# Mutations in a nanobody against a Brevibacillus DUF960 protein

The chosen site on the target, a DUF960 domain-containing protein from Brevibacillus, mixes nonpolar side chains with acidic and basic ones. A binder must cover the nonpolar surface without stripping water from charges it cannot pair. The binder here is a nanobody, numbered sequentially along its chain, as is the target. All structures and binding effects are model predictions, and experiments might show otherwise.

Target sequence: MVERKLFSSDRFVTRGVNEAVPFELQQMLWSILEKRQERGDQLDHLQIFELSAEWVDGEPLQKVLNRQEQPFHEEVFFVDHTENLAIGVTVWIIDSGTYSTALLPEEY

Starting nanobody: QVQLVESGGGLVQAEGSLRLSCLVSGDSELPDLMGWYRQAPGKQREFVARIIGLGSIYYADSVRGRFTISKDNSKKTLYLQMGSLQPEDTAVYYCRLLELTTYWGQGTQVTVSS

In silico complex, binder last:
């Protein structure tokens, strides 16, 4: 049996995510999943990203908390570009097999 | 349950070099934000260098070109290579990790004599 690599198919983004999350930050969400796959993580089909700001040395940094339930995992990432912060936004990325979608929880 | 142990400090002559190490113990991957800070007597702790994101590196203006931050994921160690040291670099140097919470090391003293 060959296990399918999650999040490797066509990628879609809802209008809600496009409006709430800067494009460069959207790209970083996918890059987080790519990094985790490269290091051998077992990814859940549902990936949750909680977007907020963390003040570090008097400067606001974009903070991304990535979590999943099966297996449970939580990991914090910081994004280099701190302009146009997305604060108080949750994004889901769901792998549906032949495609993956980034969406807001209320769009599900 | 993350512990940070700094080492490599000491007494060095001006224009000398030192390499600081910060060993990260624990059973997780190295966090995405790691850095070095320093505190000179009578001053507030200040930023020195950090690695953030997918490997972006930032330095305080006062150390740019003289200090190099790096990490070794396999050894779970953060480094600070300090060159062209001056007396004003004298301080206790701390490593810091930021993930769900902030972790600080106990510090290592660097003393640069003229």
């Amino acid at each position: 049996m060959v296990e399918r690599k999650l999040f490797s198919s066509d990628r879609f983004v809802t209008r809600g995510v496009n409006e709430a999350v800067p494009f460069e930050l959207q790209q970083m969400l996918w890059s987080i999943l790519e990094k985790r796959q490269e290091r051998g993580d077992q990814l859940d089909h549902l990936q949750i990203f909680e977007l907020s700001a963390e003040w570090v040395d008097g400067e606001p940094l974009q903070k991304v908390l990535n979590r999943q339930e099966q297996p449970f995992h939580e990991e914090v990432f910081f994004v280099d570009h701190t302009e146009n912060l997305a604060i108080g936004v949750t994004v889901w990325i769901i792998d549906s097999g032949t495609y993956s979608t980034a969406l807001l929880p209320e769009e599900y | 349950q993350v512990q940070l142990v700094e080492s490599g400090g000491g007494l060095v002559q001006a224009e000398g070099s030192l390499r600081l190490s910060c060993l990260v113990s624990g059973d997780s991957e190295l966090p995405d934000l790691m850095g070095w800070y320093r505190q000179a007597p009578g001053k507030q702790r200040e930023f020195v260098a950090r690695i953030i994101g997918l490997g972006s590196i930032y330095y305080a203006d006062s150390v740019r070109g003289r200090f190099t931050i790096s990490k070794d994921n396999s050894k779970k160690t953060l480094y600070l290579q300090m060159g062209s040291l001056q007396p004003e670099d004298t301080a206790v140097y701390y490593c810091r990790l930021l993930e769900l919470t902030t972790y600080w090391g106990q510090g290592t003293q660097v003393t640069v004599s003229s």

In the starting model, the binder's CDR1, CDR2 and CDR3 loops all meet a stretch of target strand around Phe78, with further contacts to a helix bearing Lys35 and Arg39 and to loop residues Asp57 and Asp80. Each variant is compared with the parent sequence, the best design up to that point.

## Leu33→Ile and Glu99→Gln

With Leu33→Ile and Glu99→Gln, the binder is predicted to bind less tightly. In the parent, Leu33 of CDR1 rests against target Val56 and Phe78, while Glu99 of CDR3 only grazes target Lys63 and Val76. The variant has no reliable docked structure, and the effects of altered branching and lost charge cannot be separated.

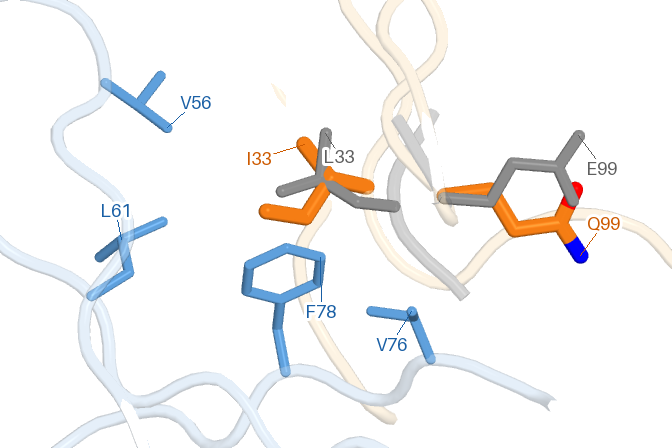
Leu33→Ile and Glu99→Gln near target Val56, Val76 and Phe78, with old side chains gray, new ones orange and target residues blue. These views use one predicted model apiece and draw its polar contacts as dashes; the text goes by what most predictions agree on, which may be fewer bonds.

## Asp32→Tyr

Our computational screen predicts that Asp32→Tyr weakens binding. Asp32 in CDR1 forms a salt bridge with target Lys35, lies against Phe77 and hydrogen-bonds to the Phe78 backbone. The variant cannot be placed with confidence, possibly because a large ring does not fit where a short side chain approaches the strand.

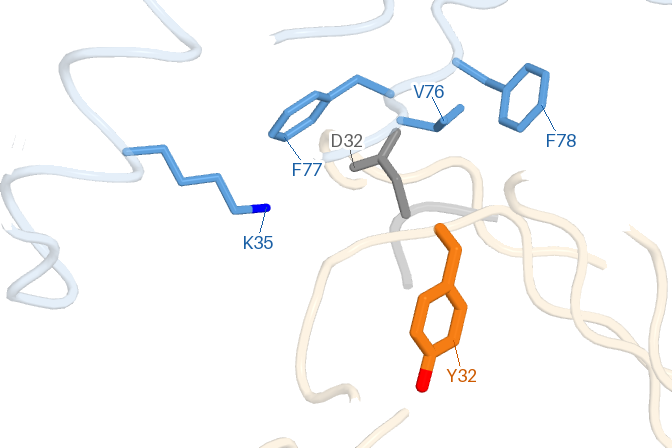
Asp32→Tyr with target Lys35, Phe77 and Phe78.

## Asp32→Tyr and Leu98→Arg

Computed binding is weaker when Asp32→Tyr is combined with Leu98→Arg. The parent's Leu98, in CDR3, contacts target Glu54 and Phe78. No dependable complex emerges, and since Tyr32 has the same effect by itself, the result says little about the arginine.

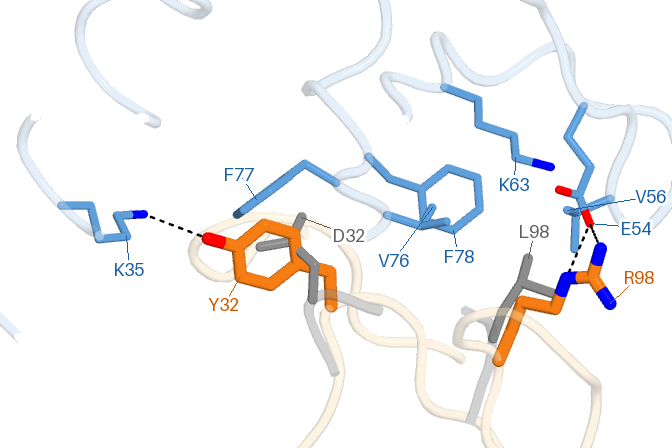
Asp32→Tyr and Leu98→Arg with target Lys35, Glu54, Lys63 and Phe78.

## Leu33→Lys

With Leu33→Lys, the binder is expected to hold the target less tightly. The mutation puts a charge where leucine meets the nonpolar target residues Val56 and Phe78. The binding mode becomes uncertain, consistent with the cost of burying an amine.

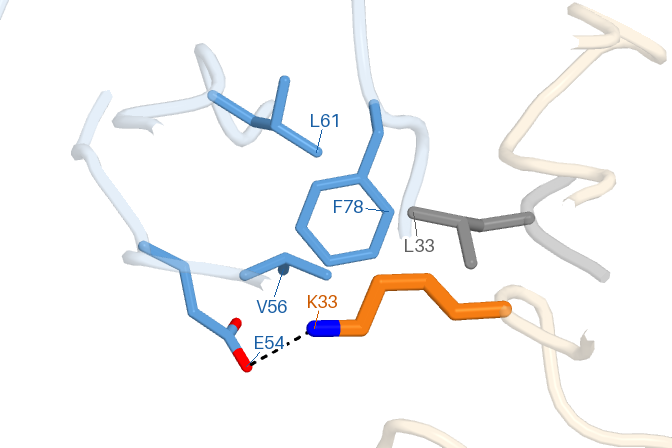
Leu33→Lys with target Val56, Leu61 and Phe78.

## Tyr58→Arg and Leu98→Arg

Tyr58→Arg and Leu98→Arg together are predicted to strengthen binding greatly. In CDR2, Tyr58 only brushes target Asp80, whereas Arg58 forms a salt bridge with target Glu59. Arg98 keeps the leucine's contact with target Phe78 and pairs with Glu54, although it sits close to the like charge of Lys63.

The binder's Arg50 also exchanges its salt bridge with target Asp57 for bridges with Glu59 and Asp80. Binder Glu29 leaves target Arg39, and binder Ile52 leaves target Leu61. Better charge matching probably explains the gain, though neither arginine is tested alone. This variant becomes the parent sequence.

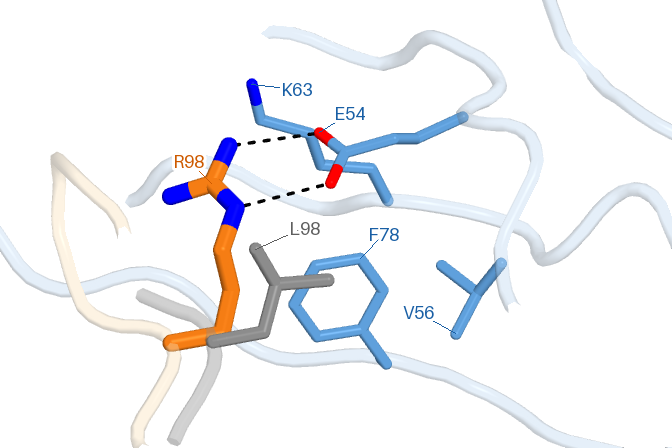
Leu98→Arg with target Glu54, Lys63 and Phe78.

## Ile52→His

The computed effect of Ile52→His is tighter binding. In this parent, Ile52 of CDR2 lies against target Phe78 and Asp80. Histidine keeps the Phe78 contact, reaches Leu61 and hydrogen-bonds to Asp80, so a ring with polar nitrogens seems to suit this boundary between nonpolar and acidic surface.

Binder Arg50 gives up its bridge to target Asp80 and settles against Val56 and Asp57, while binder Glu29 returns to target Arg39. His52 joins the two new arginines in the parent sequence.

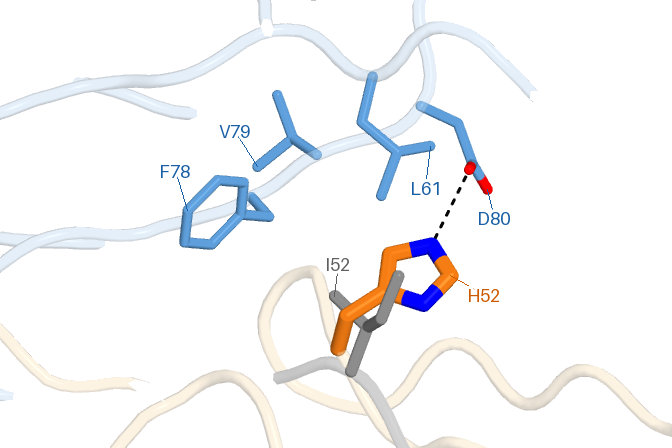
Ile52→His with target Leu61, Phe78 and Asp80.

## Leu30→Tyr and Thr102→Ser

With Leu30→Tyr and Thr102→Ser, modelled binding is less tight. Neither Leu30 in CDR1 nor Thr102 in CDR3 has a lasting target contact, and Ser102 gains none. Tyr30 reaches target Arg39, His73 and Glu75, and binder Arg50 and His52 add contacts. However, binder Glu29, Leu33 and Phe47 lose their packing on target Arg39, Val56 and Asp57, respectively. The new contacts may not repay those displaced.

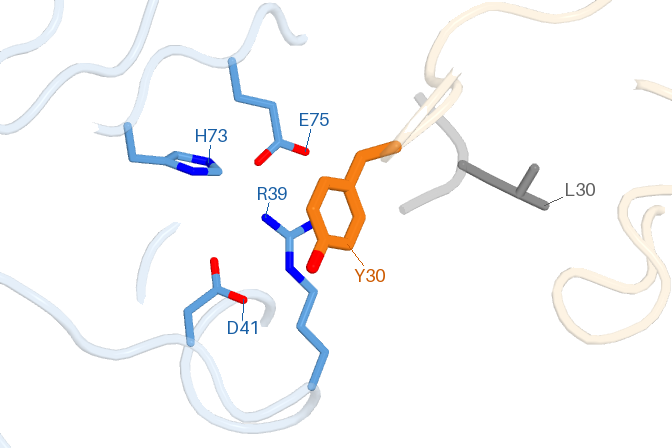
Leu30→Tyr with target Arg39, His73 and Glu75.

## Pro31→Leu

The screen predicts that Pro31→Leu weakens binding. Neither side chain at this CDR1 position stays in touch with the target, so direct contacts do not explain the result. Removing proline may loosen the loop: binder Glu29 loses target Arg39, and binder Leu33 and Arg50 lose target Val56. Gains elsewhere, including a hydrogen bond from the binder's Gly53 backbone to target Lys35, apparently do not compensate.

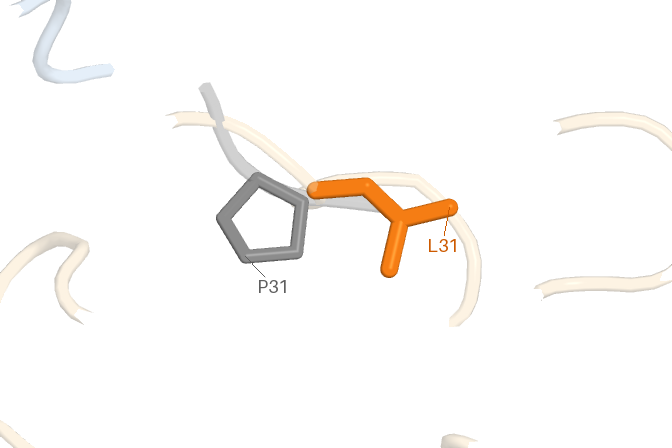
Pro31→Leu, with no target residue close enough to be drawn.

## Leu30→Tyr and Ser56→Ile

Computed binding is much weaker for Leu30→Tyr with Ser56→Ile. Ser56 in CDR2 hydrogen-bonds to target Asp80, which an isoleucine side chain cannot do. The variant finds no convincing docking position. Loss of the hydroxyl is a plausible cause, but Tyr30 may share the responsibility.

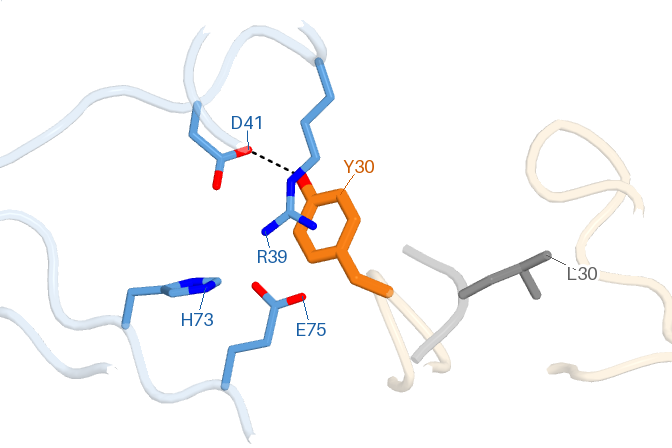
Leu30→Tyr with target Arg39, His73 and Glu75.

## Arg58→Ser and Leu100→Ala

With Arg58→Ser and Leu100→Ala, the binder is predicted to bind far less tightly. In the current parent, Arg58 forms salt bridges with target Glu59 and Asp80, and Leu100 of CDR3 leans on target Glu74. Shortening both removes charge from one part of the interface and nonpolar bulk from another, and the complex is no longer well defined.

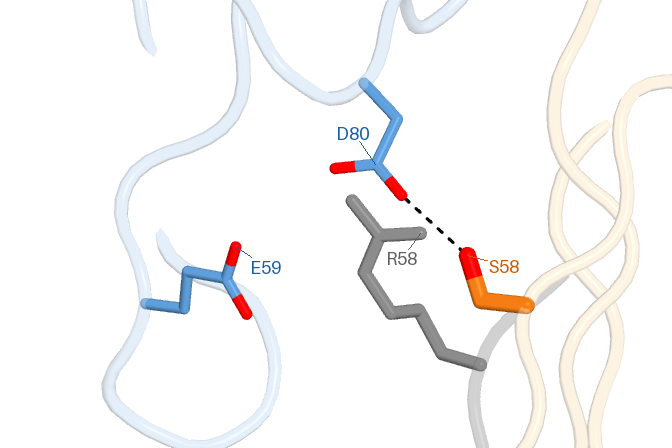
Arg58→Ser with target Glu59 and Asp80.

## Asp32→Tyr and Leu54→Gly

Asp32→Tyr with Leu54→Gly is predicted to weaken binding sharply. The parent's Asp32 still contacts target Phe77 and the Phe78 backbone, while Leu54 of CDR2 covers target Met28, Ser31, Ile32, Lys35 and Phe77. The variant yields no trustworthy complex. Tyr32 is already unfavorable in the starting design, so the cost of the glycine is unknown.

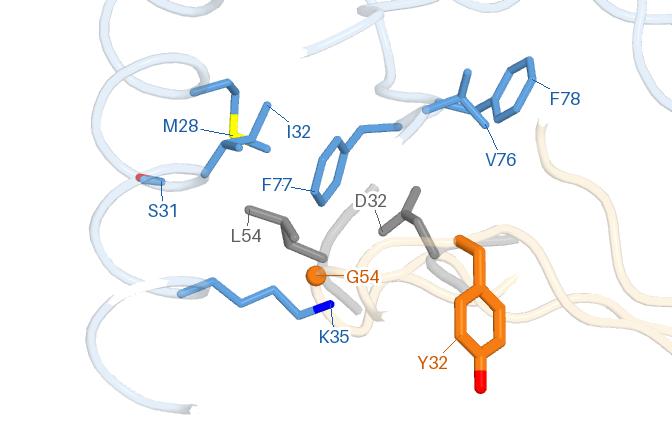
Leu54→Gly and Asp32→Tyr, with the variant laid onto the parent's pose near target Met28, Ile32, Lys35 and Phe77.

## Leu100→Ser

The calculation gives much weaker binding for Leu100→Ser. A small polar group replaces the leucine that packs against target Glu74, and the binder's placement becomes unreliable. This single mutation suggests that nonpolar bulk matters here, even beside an acid, and it agrees with the variant carrying Ala100.

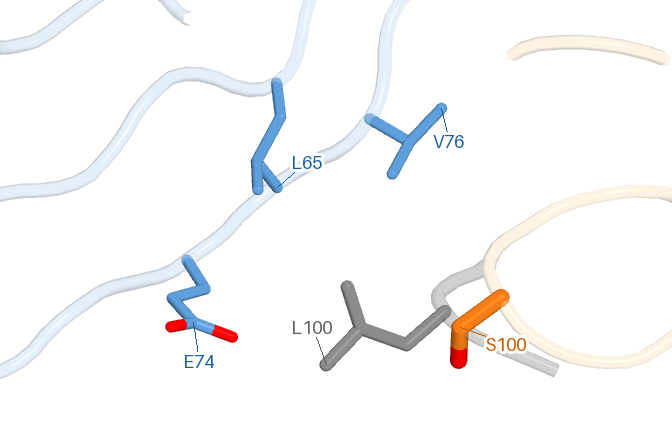
Leu100→Ser with target Leu65, Glu74 and Val76.

## Leu33→Ile and Leu54→Trp

With Leu33→Ile and Leu54→Trp, expected binding is far less tight. Both binder leucines make nonpolar contacts, Leu33 with target Val56 and Phe78, and Leu54 mainly with the target helix. The replacements preserve that chemistry but change its shape. No settled binding mode results, and either could be responsible.

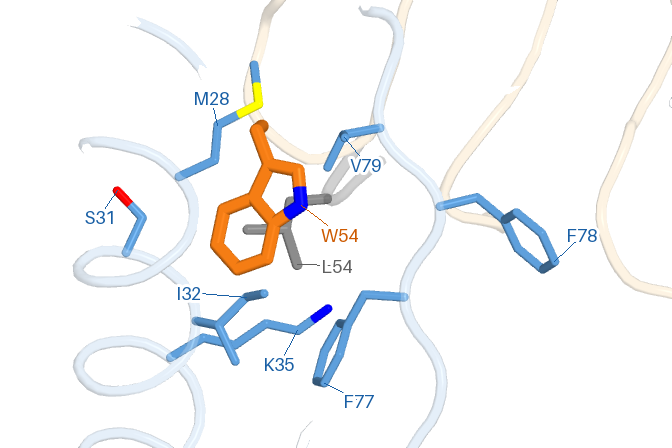
Leu54→Trp with target Met28, Ile32, Lys35 and Phe77.

## Leu33→Ile

In the screen, Leu33→Ile is predicted to weaken binding greatly. The variant has no credible docked arrangement, although isoleucine matches leucine in size. Branching nearer the backbone may spoil the fit against target Val56 and Phe78. This mutation could account for both earlier results involving Ile33, leaving the effects of Gln99 and Trp54 unresolved.

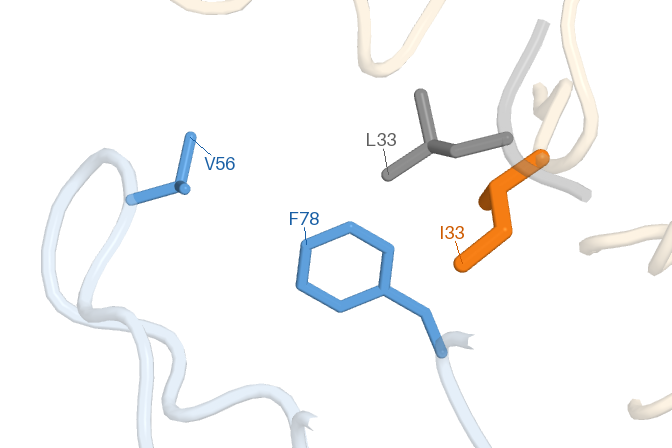
Leu33→Ile with target Val56 and Phe78.

## Arg50→Tyr and Arg58→Tyr

Computed binding falls steeply with Arg50→Tyr and Arg58→Tyr. Arg50 in CDR2 packs on target Val56 and Asp57 and forms salt bridges with Asp57 and Glu59, while Arg58 pairs with target Glu59 and Asp80. The variant cannot be docked with confidence. Neutral rings probably leave this acidic patch poorly matched, though the share of each mutation is unknown.

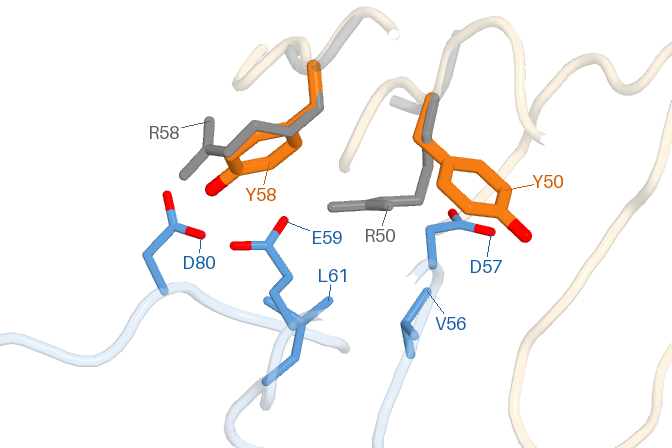
Arg50→Tyr and Arg58→Tyr, with the variant laid onto the parent's pose near target Asp57, Glu59 and Asp80.

## Glu29→Tyr and Leu54→Thr

With Glu29→Tyr and Leu54→Thr, the binder is predicted to bind about as tightly as the parent. Tyr29 in CDR1 contacts target Arg39, as the glutamate does, but Thr54 retains none of the leucine's contacts. Binder Gly53 loses its backbone hydrogen bond to target Phe78, while binder His52 gains one to that backbone, and binder Leu33 replaces His52 against target Leu61. The packing of Leu54 thus appears dispensable, or is offset by these changes. The parent is retained.

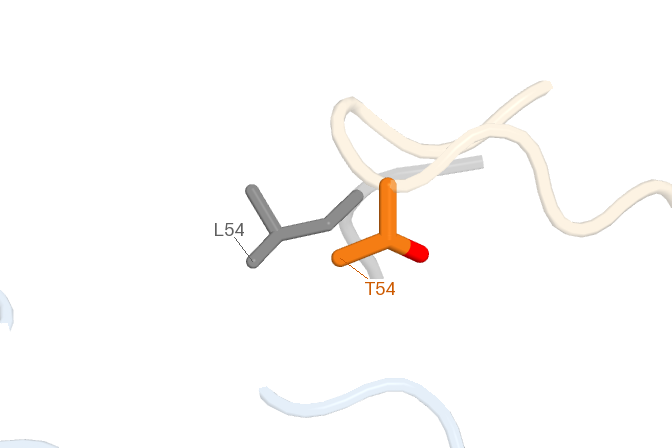
Leu54→Thr, with the parent laid onto the new pose and no target residue close enough to be drawn.

## Asp32→Thr and Leu54→Tyr

Asp32→Thr and Leu54→Tyr together are predicted to strengthen binding. Thr32 keeps the contact with target Phe77 and the hydrogen bond to the Phe78 backbone, and adds packing on Phe78. Its hydroxyl and methyl groups may suit this polar backbone flanked by aromatic rings.

Of the leucine's target contacts, Tyr54 keeps only Lys35, but its backbone hydrogen-bonds to target Asp80. Binder His52 loses its Asp80 bond and Phe78 contact, and binder Arg50 no longer packs on target Asp57. Neither mutation can be credited separately, and both enter the parent sequence.

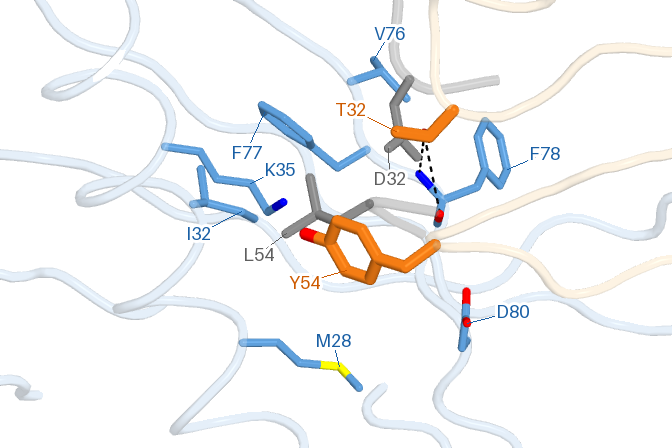
Leu54→Tyr and Asp32→Thr with target Lys35, Phe77, Phe78 and Asp80.

## Glu29→Ser and Leu30→Tyr

Computed binding is much weaker for Glu29→Ser with Leu30→Tyr. Glu29 only skims target Arg39 in this parent, and Ser29 only skims target His73. Tyr30, unlike the leucine, packs on target Arg39 and Glu75, but the binder shifts. Its Thr32 and Gly53 lose their hydrogen bonds to the target's Phe78 backbone, and its Ser56 loses target Asp80. A peripheral contact seems to come at the expense of central ones.

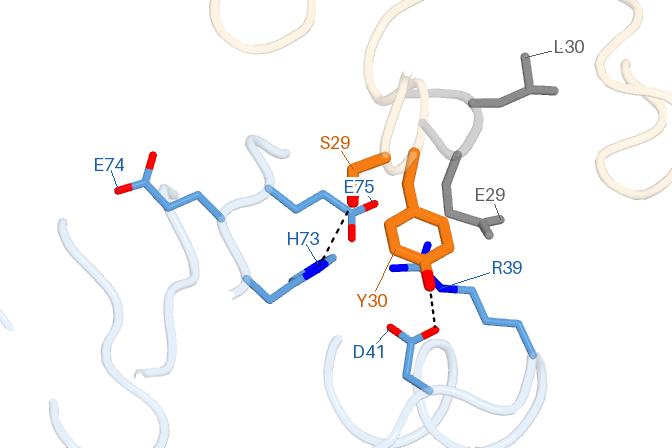
Leu30→Tyr and Glu29→Ser, with the parent laid onto the new pose near target Arg39, His73 and Glu75.

## The best design and what the predictions favor

The best design carries Asp32→Thr, Ile52→His, Leu54→Tyr, Tyr58→Arg and Leu98→Arg. It is predicted to bind far more tightly than the starting nanobody, with moderate confidence in the modelled interface.

Final nanobody: QVQLVESGGGLVQAEGSLRLSCLVSGDSELPTLMGWYRQAPGKQREFVARIHGYGSIRYADSVRGRFTISKDNSKKTLYLQMGSLQPEDTAVYYCRLRELTTYWGQGTQVTVSS

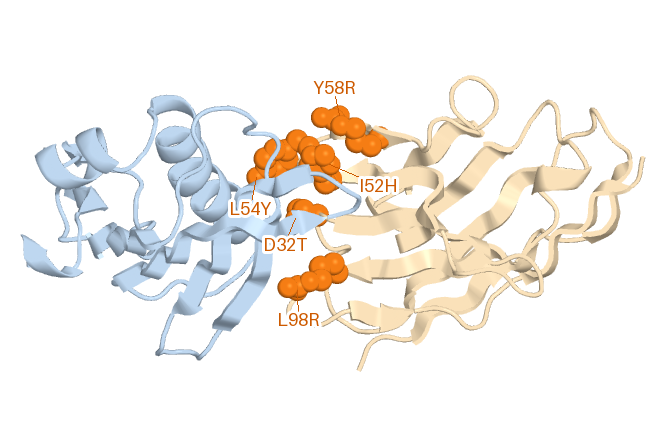
The final complex, with the target pale blue, the binder pale orange and side chains that differ from the start shown as orange spheres.

The predictions favor a close fit around target Phe78. At binder position 33 they prefer leucine, which also covers target Val56. At position 32 they favor a small hydrogen-bonding residue, which binds the target's Phe78 backbone, as does binder Gly53. Histidine suits position 52, beside target Leu61, and leucine suits position 100, against target Glu74.

Around this core, they favor arginines facing the target's acids: binder Arg50 with Asp57 and Glu59, Arg58 with Glu59, and Arg98 with Glu54. Binder Tyr37 and Ser56 supply hydrogen bonds to target Asp57 and Asp80, respectively. Position 54 appears more tolerant, accepting threonine or tyrosine in combination with other mutations.

The predictions disfavor tyrosine at binder position 32, isoleucine or lysine at 33, a small residue at 100, leucine in place of Pro31, and removal of the CDR2 arginines. Every variant with Tyr30 also fares worse, although it is never tested alone, which argues against adding contacts at the rim that disturb those at the center.